# Fitting a minibinder to MntR

The binder covers a largely helical surface of MntR, a bacterial transcriptional regulator, where aromatic and aliphatic side chains lie beside a few charged ones. All structures and binding effects described here come from computer prediction, with no laboratory testing.

Target sequence: MAITEAVENYLETILILSKKQPDVHAIDICSYLGYSRPTVSIILKKMKDEGLVTVDNDNHIRLTDSGLEVAERIYDRHEILSEFFEFLGVDRDTAAEDACKVEHDLSPATFRLLKEHYLKISGENKGE

Starting binder, 66 residues: SAELQRQIQALVAQIRGVFAEIAEIRAEIEAEGGETPEHRARIEARQDRNLELFKRLFPVIERALQ

Folding the sequences together gives this model.
Amino acid sequence: MAITEAVENYLETILILSKKQPDVHAIDICSYLGYSRPTVSIILKKMKDEGLVTVDNDNHIRLTDSGLEVAERIYDRHEILSEFFEFLGVDRDTAAEDACKVEHDLSPATFRLLKEHYLKISGENKGE
Amino acid sequence: SAELQRQIQALVAQIRGVFAEIAEIRAEIEAEGGETPEHRARIEARQDRNLELFKRLFPVIERALQ
Repeated sequence: MAITEAVENYLETILILSKKQPDVHAIDICSYLGYSRPTVSIILKKMKDEGLVTVDNDNHIRLTDSGLEVAERIYDRHEILSEFFEFLGVDRDTAAEDACKVEHDLSPATFRLLKEHYLKISGENKGE
Repeated sequence: SAELQRQIQALVAQIRGVFAEIAEIRAEIEAEGGETPEHRARIEARQDRNLELFKRLFPVIERALQ
């Protein structure tokens, strides 16, 4: 089955949660997205079957390399572009709108360059 | 510094302008009913220009943060 926008949204959510906490469970996804446990469980099984996530014996959910690539692509382009534009002084609404417009037109090389530099800069400014 | 901030804004304005040009090309593609090799080449040229602009932008940002 092809990766759908719904699956991409779940993968992005798992990535976001994993940045905030060491262990991600299905209940965390339910809370973040506002979906029922049966709904989340169906999609988790689909993502497991497609090699995008793993669920260990303690029910910790982790992204595989493939799942991380998809999640980073979706999360990274929109969030990093919007944050980067705001960092440069563009107002919030314009930055988000511009990020949506350009995320499809940014070459992989340009996005990699932007991500590497911005994460370094923003990591140095954490705690502000 | 105010000067470095002006340099950043100038480069950002150029980057935004190049993305606006890509949007115009995509509107042409839609109006014409499909993409031609000439459309693709024009988009790729703008993507290459944006890569160059980003390469110039980051050293200025890094200096502004010193």

Binder helix 1 faces the target's D98, V102, D105 and L106. Helix 2 lies across F84, F87, L88 and the stretch from A109 to I121. Below, residues numbered up to 66 belong to the binder, and higher numbers to the target.

## Trial 1

If the starting design acquires L57K, F58T and E62T, which way does predicted binding move?

Sharply downward, and no reliable bound structure emerges. In helix 2, L57 grazes the target's F84, F58 rests against F84, L114, H117 and I121, and E62 hydrogen-bonds to H117. Threonine probably cannot fill the ring's space, though all three mutations may contribute.

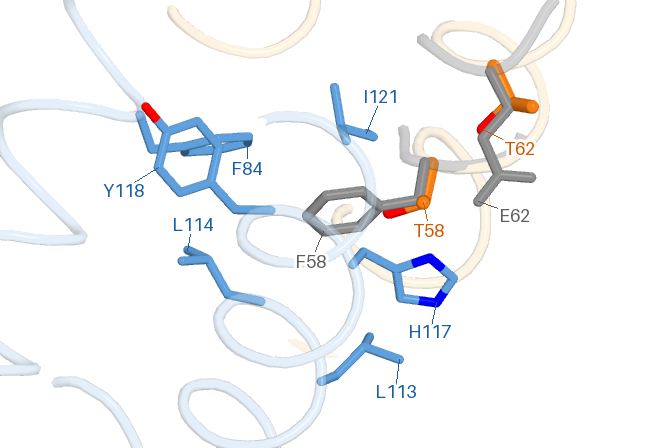
F58T and E62T overlaid on the earlier pose near F84, L114 and H117, with old side chains gray, new ones orange and target residues blue. Throughout, dashed lines are the polar contacts of just the one model drawn; the discussion ignores those that don't recur across predictions.

## Trial 2

With I8W, Q9F, F19W and I61L, is the binder predicted to become less sticky?

Yes, much less, and its placement becomes uncertain. Originally I8 brushes L88, Q9 has no lasting contact, F19 lies against V102, D105 and L106, and I61 meets F84, F87 and L88. The larger rings may crowd the interface.

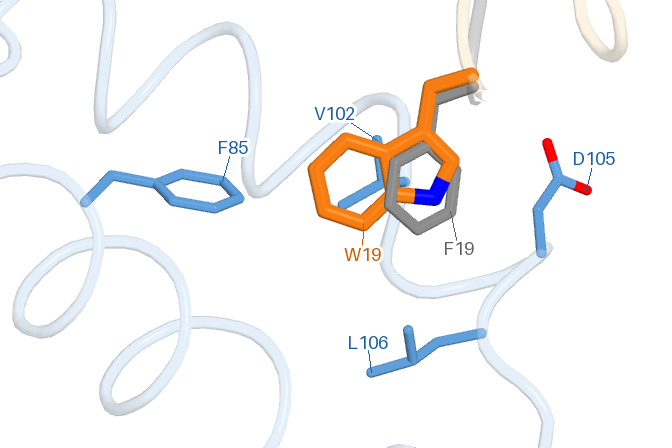
F19W overlaid on the earlier pose near V102, D105 and L106.

## Trial 3

Will R16W let the binder engage the target more strongly?

Yes, the prediction improves. Helix 1 trades arginine's salt bridge with D98 for tryptophan's contacts with F85, D98 and V102. Covering nonpolar surface seems worth more here than pairing charges. R26 loses its close packing against D105 but keeps their salt bridge. R16W carries forward.

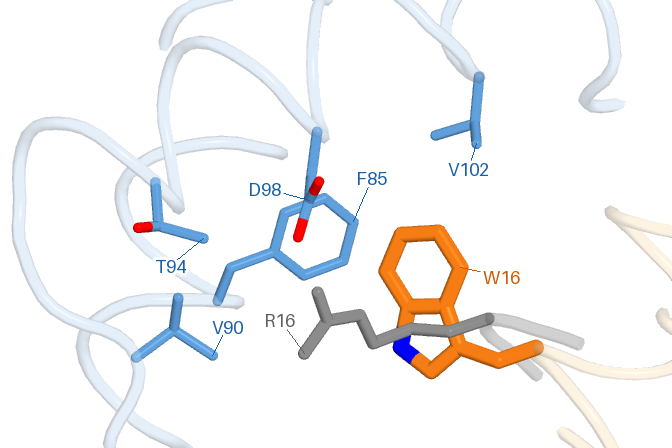
R16W beside the target's F85, D98 and V102.

## Trial 4

Suppose the best design so far gains V12R, I22M, F54W and L65T: where does modelled binding go?

Steeply down. R12 presses against L88, which valine only skims, placing a charge by a nonpolar residue. T65 keeps F87 but loses I121, and W16 loses V102. M22 and W54 retain their predecessors' partners, so the contacts reveal no single cause.

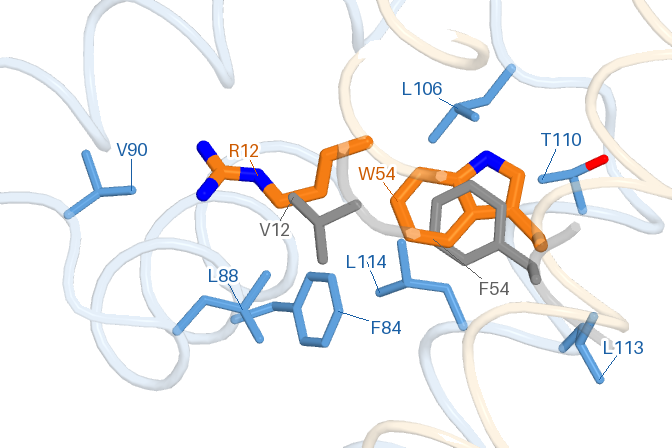
F54W and V12R among the target's F84, L88, T110 and L114.

## Trial 5

Does I22E weaken the binder's predicted grip?

Yes, greatly, leaving no dependable pose. I22, in helix 1, sits against the target's D105. Glutamate there puts two negative charges together, so repulsion and lost nonpolar packing are likely explanations.

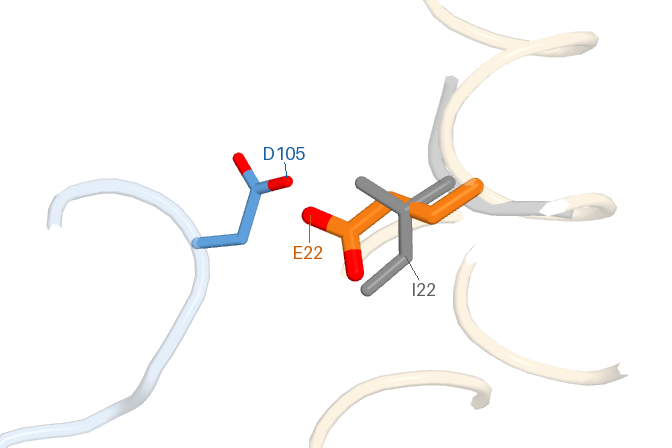
I22E next to the target's D105.

## Trial 6

Can F19A, R26Y and E62K strengthen the computed interaction?

No, it becomes far weaker, with no settled complex. Alanine removes the ring lying against V102, D105 and L106, and tyrosine cannot keep R26's salt bridge to D105. Lysine replaces a glutamate that hydrogen-bonds to H117 and touches I121. Any of these could matter.

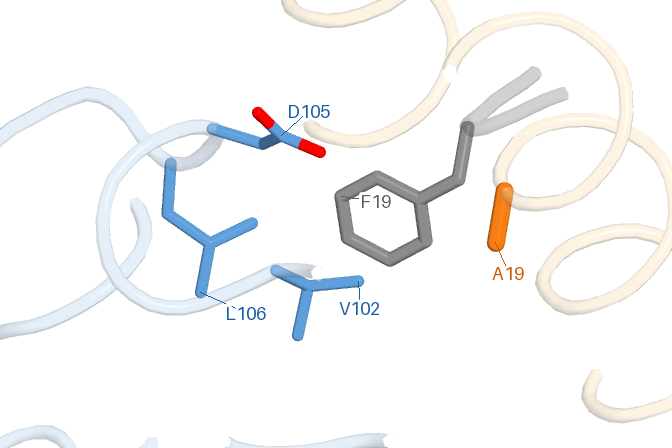
F19A near the target's V102, D105 and L106.

## Trial 7

Which direction would binding take with I22F, P59A and I61L?

Downward, the model suggests. F22 still meets D105, and position 59 stays clear of the target. L61 touches F87 and L88, whereas isoleucine touches F84 and F87. L57 now reaches F84 and F58 reaches L113, while W16 loses V102. This reshuffling does not clearly explain the decline.

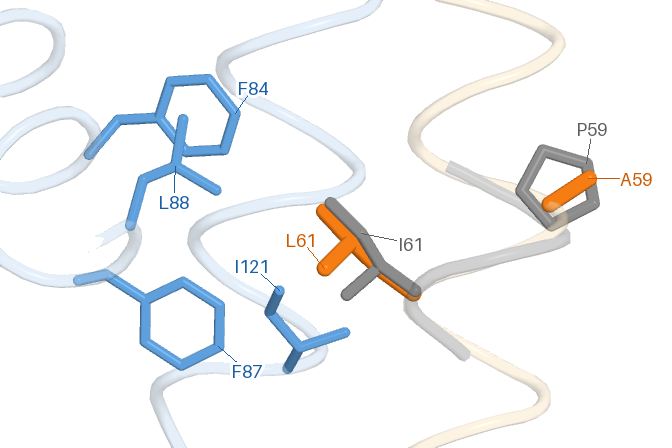
I61L and P59A, with the target's F84, F87, L88 and I121.

## Trial 8

With R26V, L51M and F54Y, should we expect a less sticky binder?

Yes, far less sticky in the prediction, which finds no convincing arrangement. Valine gives up the D105 salt bridge, and methionine replaces the leucine against A109 and T110. Tyrosine adds a hydroxyl where F54 nestles among F84, T110 and L114, possibly burying a polar group without a partner.

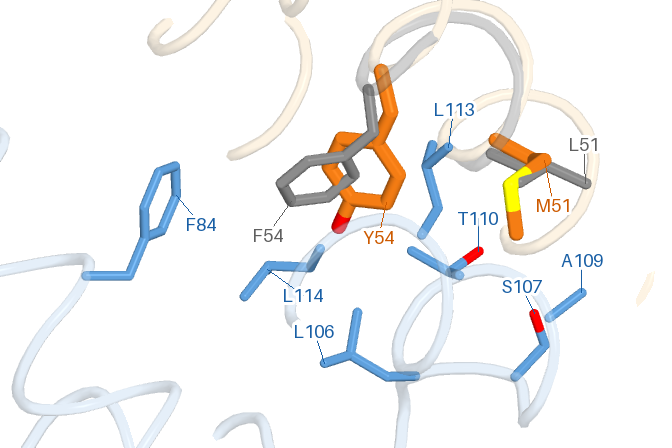
F54Y and L51M overlaid on the earlier pose near F84, A109, T110 and L114.

## Trial 9

Will R26Y, L51M and E62D tighten the modelled association?

No, it loosens drastically, and the binder's position is unresolved. The salt bridge to D105 is again removed, and the side chain facing A109 and T110 changes shape. Aspartate, shorter than glutamate, may fall short of H117 and I121.

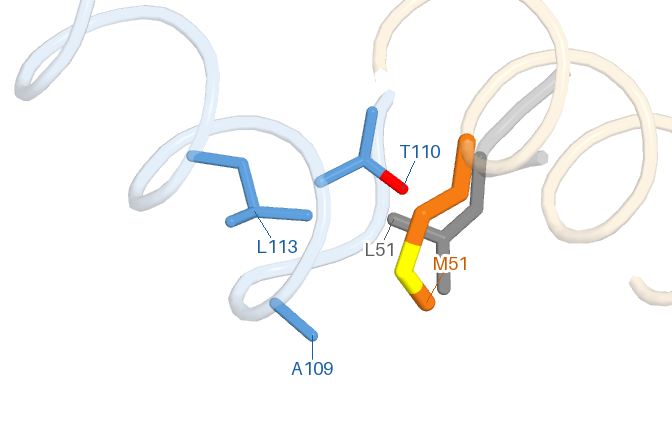
L51M beside the target's A109, T110 and L113.

## Trial 10

If the best design so far takes I22V, L51F, F58E and E62K, how does predicted binding shift?

Far downward, without a trustworthy pose. The side chain against D105 shrinks, the one against A109 and T110 grows, and the one bonded to H117 reverses charge. F58E looks especially costly, bringing a charge toward F84, L114 and I121, but it is not tested alone.

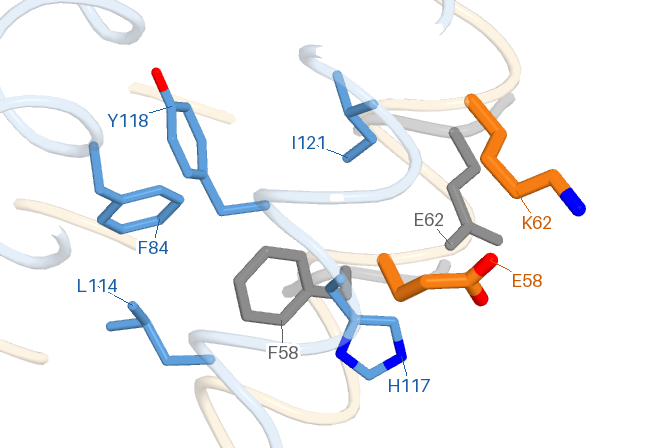
F58E and E62K near the target's F84, L114, H117 and I121.

## Trial 11

Do F19M, L57Y, I61N and E62H reduce computed stickiness?

Yes, severely, and the complex is poorly defined. Position 19 loses its ring beside V102 and L106, position 57 gains one near F84, and H117 faces a different side chain. Polar asparagine is plausibly a poor substitute for I61 against F84 and F87.

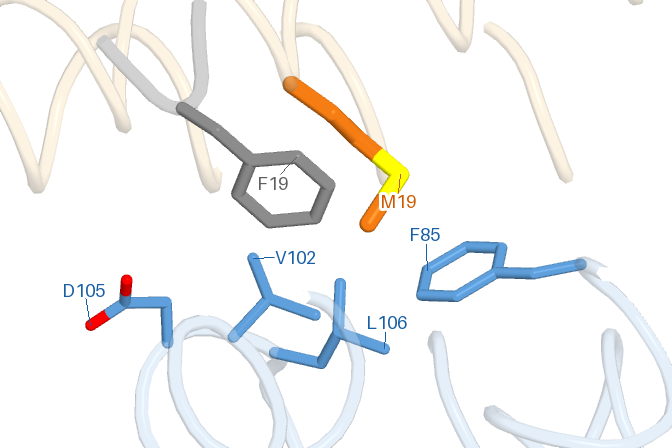
F19M near the target's V102, D105 and L106.

## Trial 12

Is engagement predicted to be stronger with V12I, F19D, L51T and F58W?

No, much weaker, and no clear binding mode appears. D19 would bring a negative charge close to the target's D105, while W58 may overfill the space by F84, L114 and H117. The subtler changes near L88 and T110 cannot be judged separately.

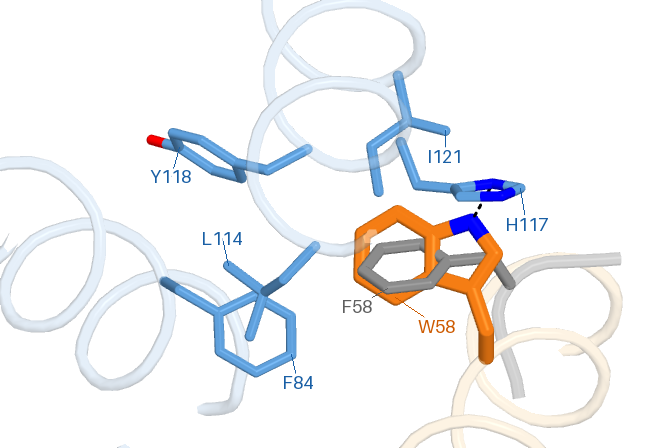
F58W among the target's F84, L114, H117 and I121.

## Trial 13

Where would R26H, E38D, L51H and E62Y move binding?

Upward, according to the prediction. H26 replaces the D105 salt bridge with a hydrogen bond. H51 keeps contact with A109 and T110 and adds a hydrogen bond to T110. Y62 preserves the hydrogen bond to H117 while lying against H117 and I121. D38 makes no lasting contact.

Elsewhere, Q47 settles against D105 and F58 reaches L113. Rings that also hydrogen-bond seem to suit these partly polar spots, though no mutation earns individual credit. All four carry forward.

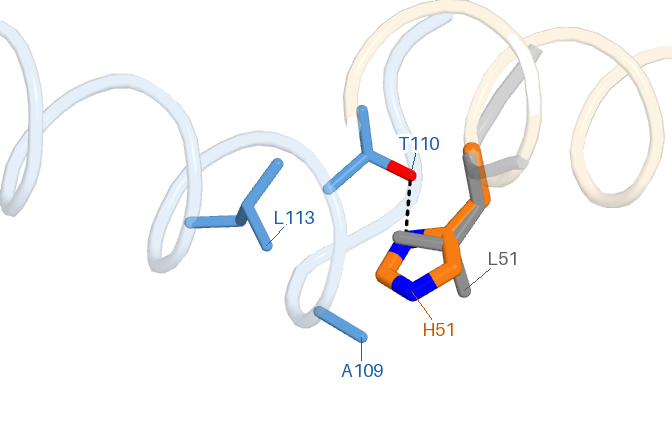
L51H beside the target's A109, T110 and L113.

## Trial 14

With I8L, W16L and P59S, does the modelled binder become less sticky?

No, it is about equally sticky. L8 loses the faint contact with L88, S59 stays off the target, and L16 leaves F85 and only skims D98 and V102. New contacts from F54 to L106 and from I61 to L88 may compensate. These mutations are not kept.

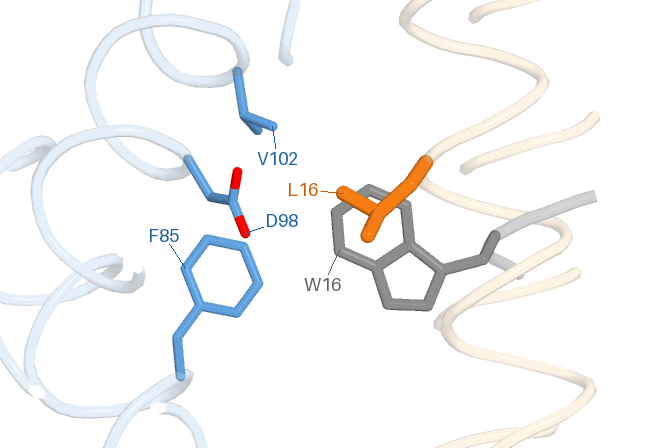
W16L near the target's F85, D98 and V102.

## Trial 15

Will W16L, N50A and K55V let the binder hold on more strongly?

Yes, predicted binding improves. L16 rests against D98 alone, V55 only grazes L113 where lysine lay against it, and position 50 has no regular partner. I8 and I61 settle onto L88, while other contacts fade, including H51 with A109.

The contacts do not readily explain the gain, although alanine may stabilize helix 2. All three mutations carry forward.

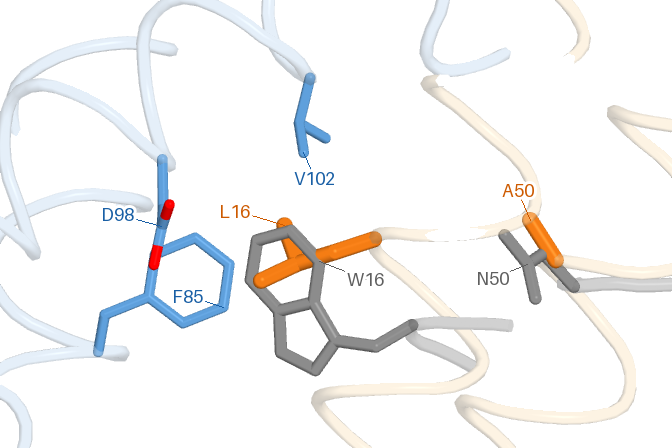
W16L and N50A, with the target's F85, D98 and V102.

## Trial 16

If the best design so far acquires L16F, I22L and F58L, which way does computed binding go?

A long way down. F16 adds contacts with F85 and V102, and L22 still meets D105. L58 touches L113 and H117 but abandons F84, L114 and I121, while F19 loses L106. The missing ring at 58 is a plausible cause, though not an isolated one.

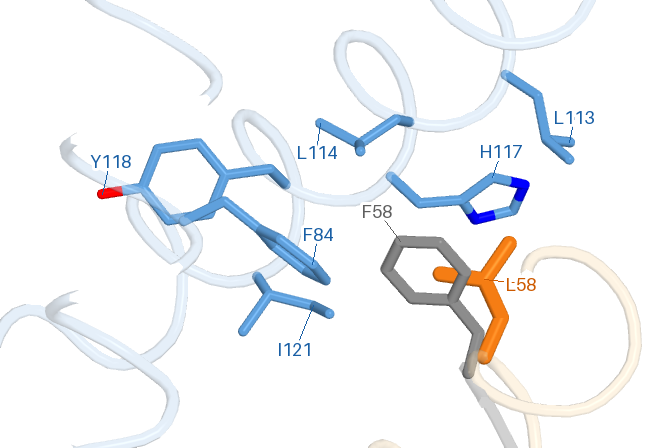
F58L among the target's F84, L113, L114, H117 and I121.

## Trial 17

Does L16M make the binder less sticky in the model?

No, it stays about level. Methionine reaches F85, K101 and V102 as well as D98, yet this broader contact brings no evident benefit. Leucine stays.

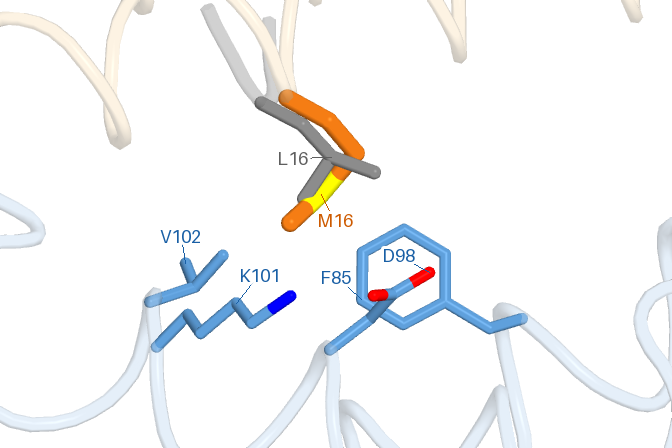
L16M beside the target's F85, D98, K101 and V102.

## Trial 18

Will F19N give stronger predicted engagement?

No, far weaker, with no credible docking arrangement. Small, polar asparagine probably cannot cover V102, D105 and L106 as phenylalanine does. Every other replacement here also appears in a much poorer variant, but this trial isolates the position.

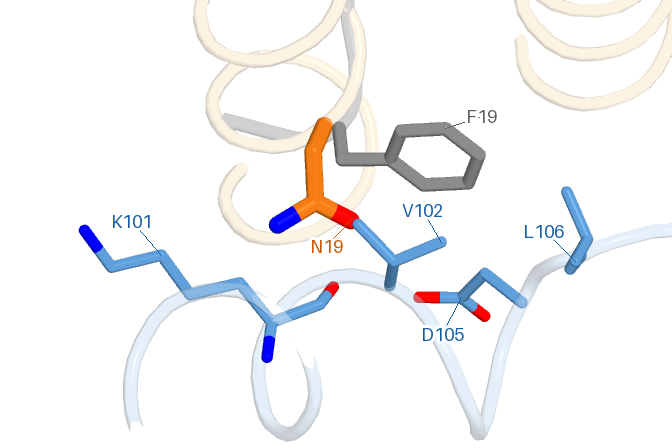
F19N overlaid on the earlier pose near V102, D105 and L106.

## Trial 19

With V12I, F54W and F58Y, in which direction is binding expected to move?

Strongly downward, and the pose becomes doubtful. Each side chain grows: position 12 against F85, 54 against T110 and L114, and 58 against F84, L114, H117 and I121. Together they may overcrowd a close fit.

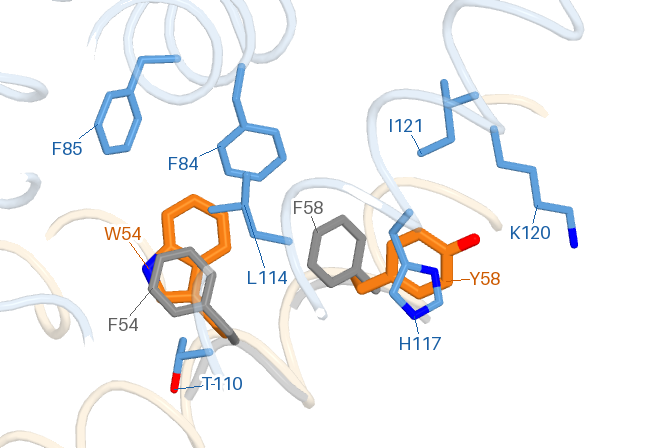
F54W and F58Y overlaid on the earlier pose near F84, T110, L114 and H117.

## What MntR wants from a binder

The overall best comes from trial 15 and carries R16L, R26H, E38D, N50A, L51H, K55V and E62Y. Its interface is confidently modelled, and its predicted binding is far better than the starting design's.

Final binder: SAELQRQIQALVAQILGVFAEIAEIHAEIEAEGGETPDHRARIEARQDRAHELFVRLFPVIYRALQ

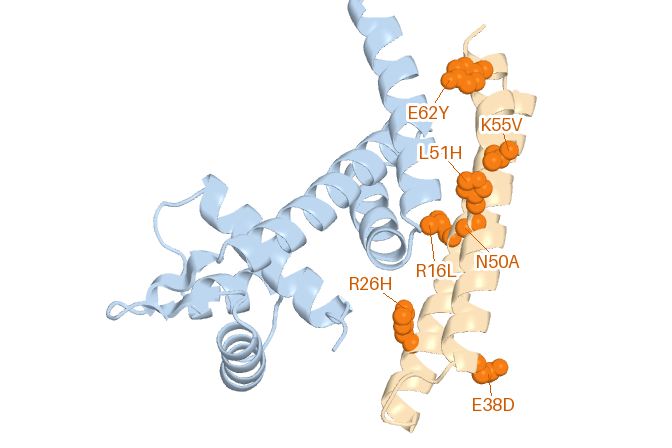
The final complex, with the target pale blue, the binder pale orange and side chains changed from the start as orange spheres.

On helix 1, the predictions favor F19 against the target's V102, D105 and L106, and nonpolar I22 beside D105. Position 16 accepts tryptophan, leucine or methionine, without needing a salt bridge. I8 and V12 cover L88 and F85.

On helix 2, they favor keeping F54 and F58 against L114 and its neighbors, with L57, I61 and L65 covering F84, F87, L88 and I121. The evidence here comes from combined mutations. At the polar spots, they favor H26, H51 and Y62 as a group, hydrogen-bonding to D105, T110 and H117, while Q47 bonds to the backbone of D105.

The predictions argue against a negative charge at 22, a small polar residue at 19 and, less conclusively, resizing the phenylalanines or adding polar groups to their nonpolar surroundings. Extra contacts alone do not ensure better predicted binding.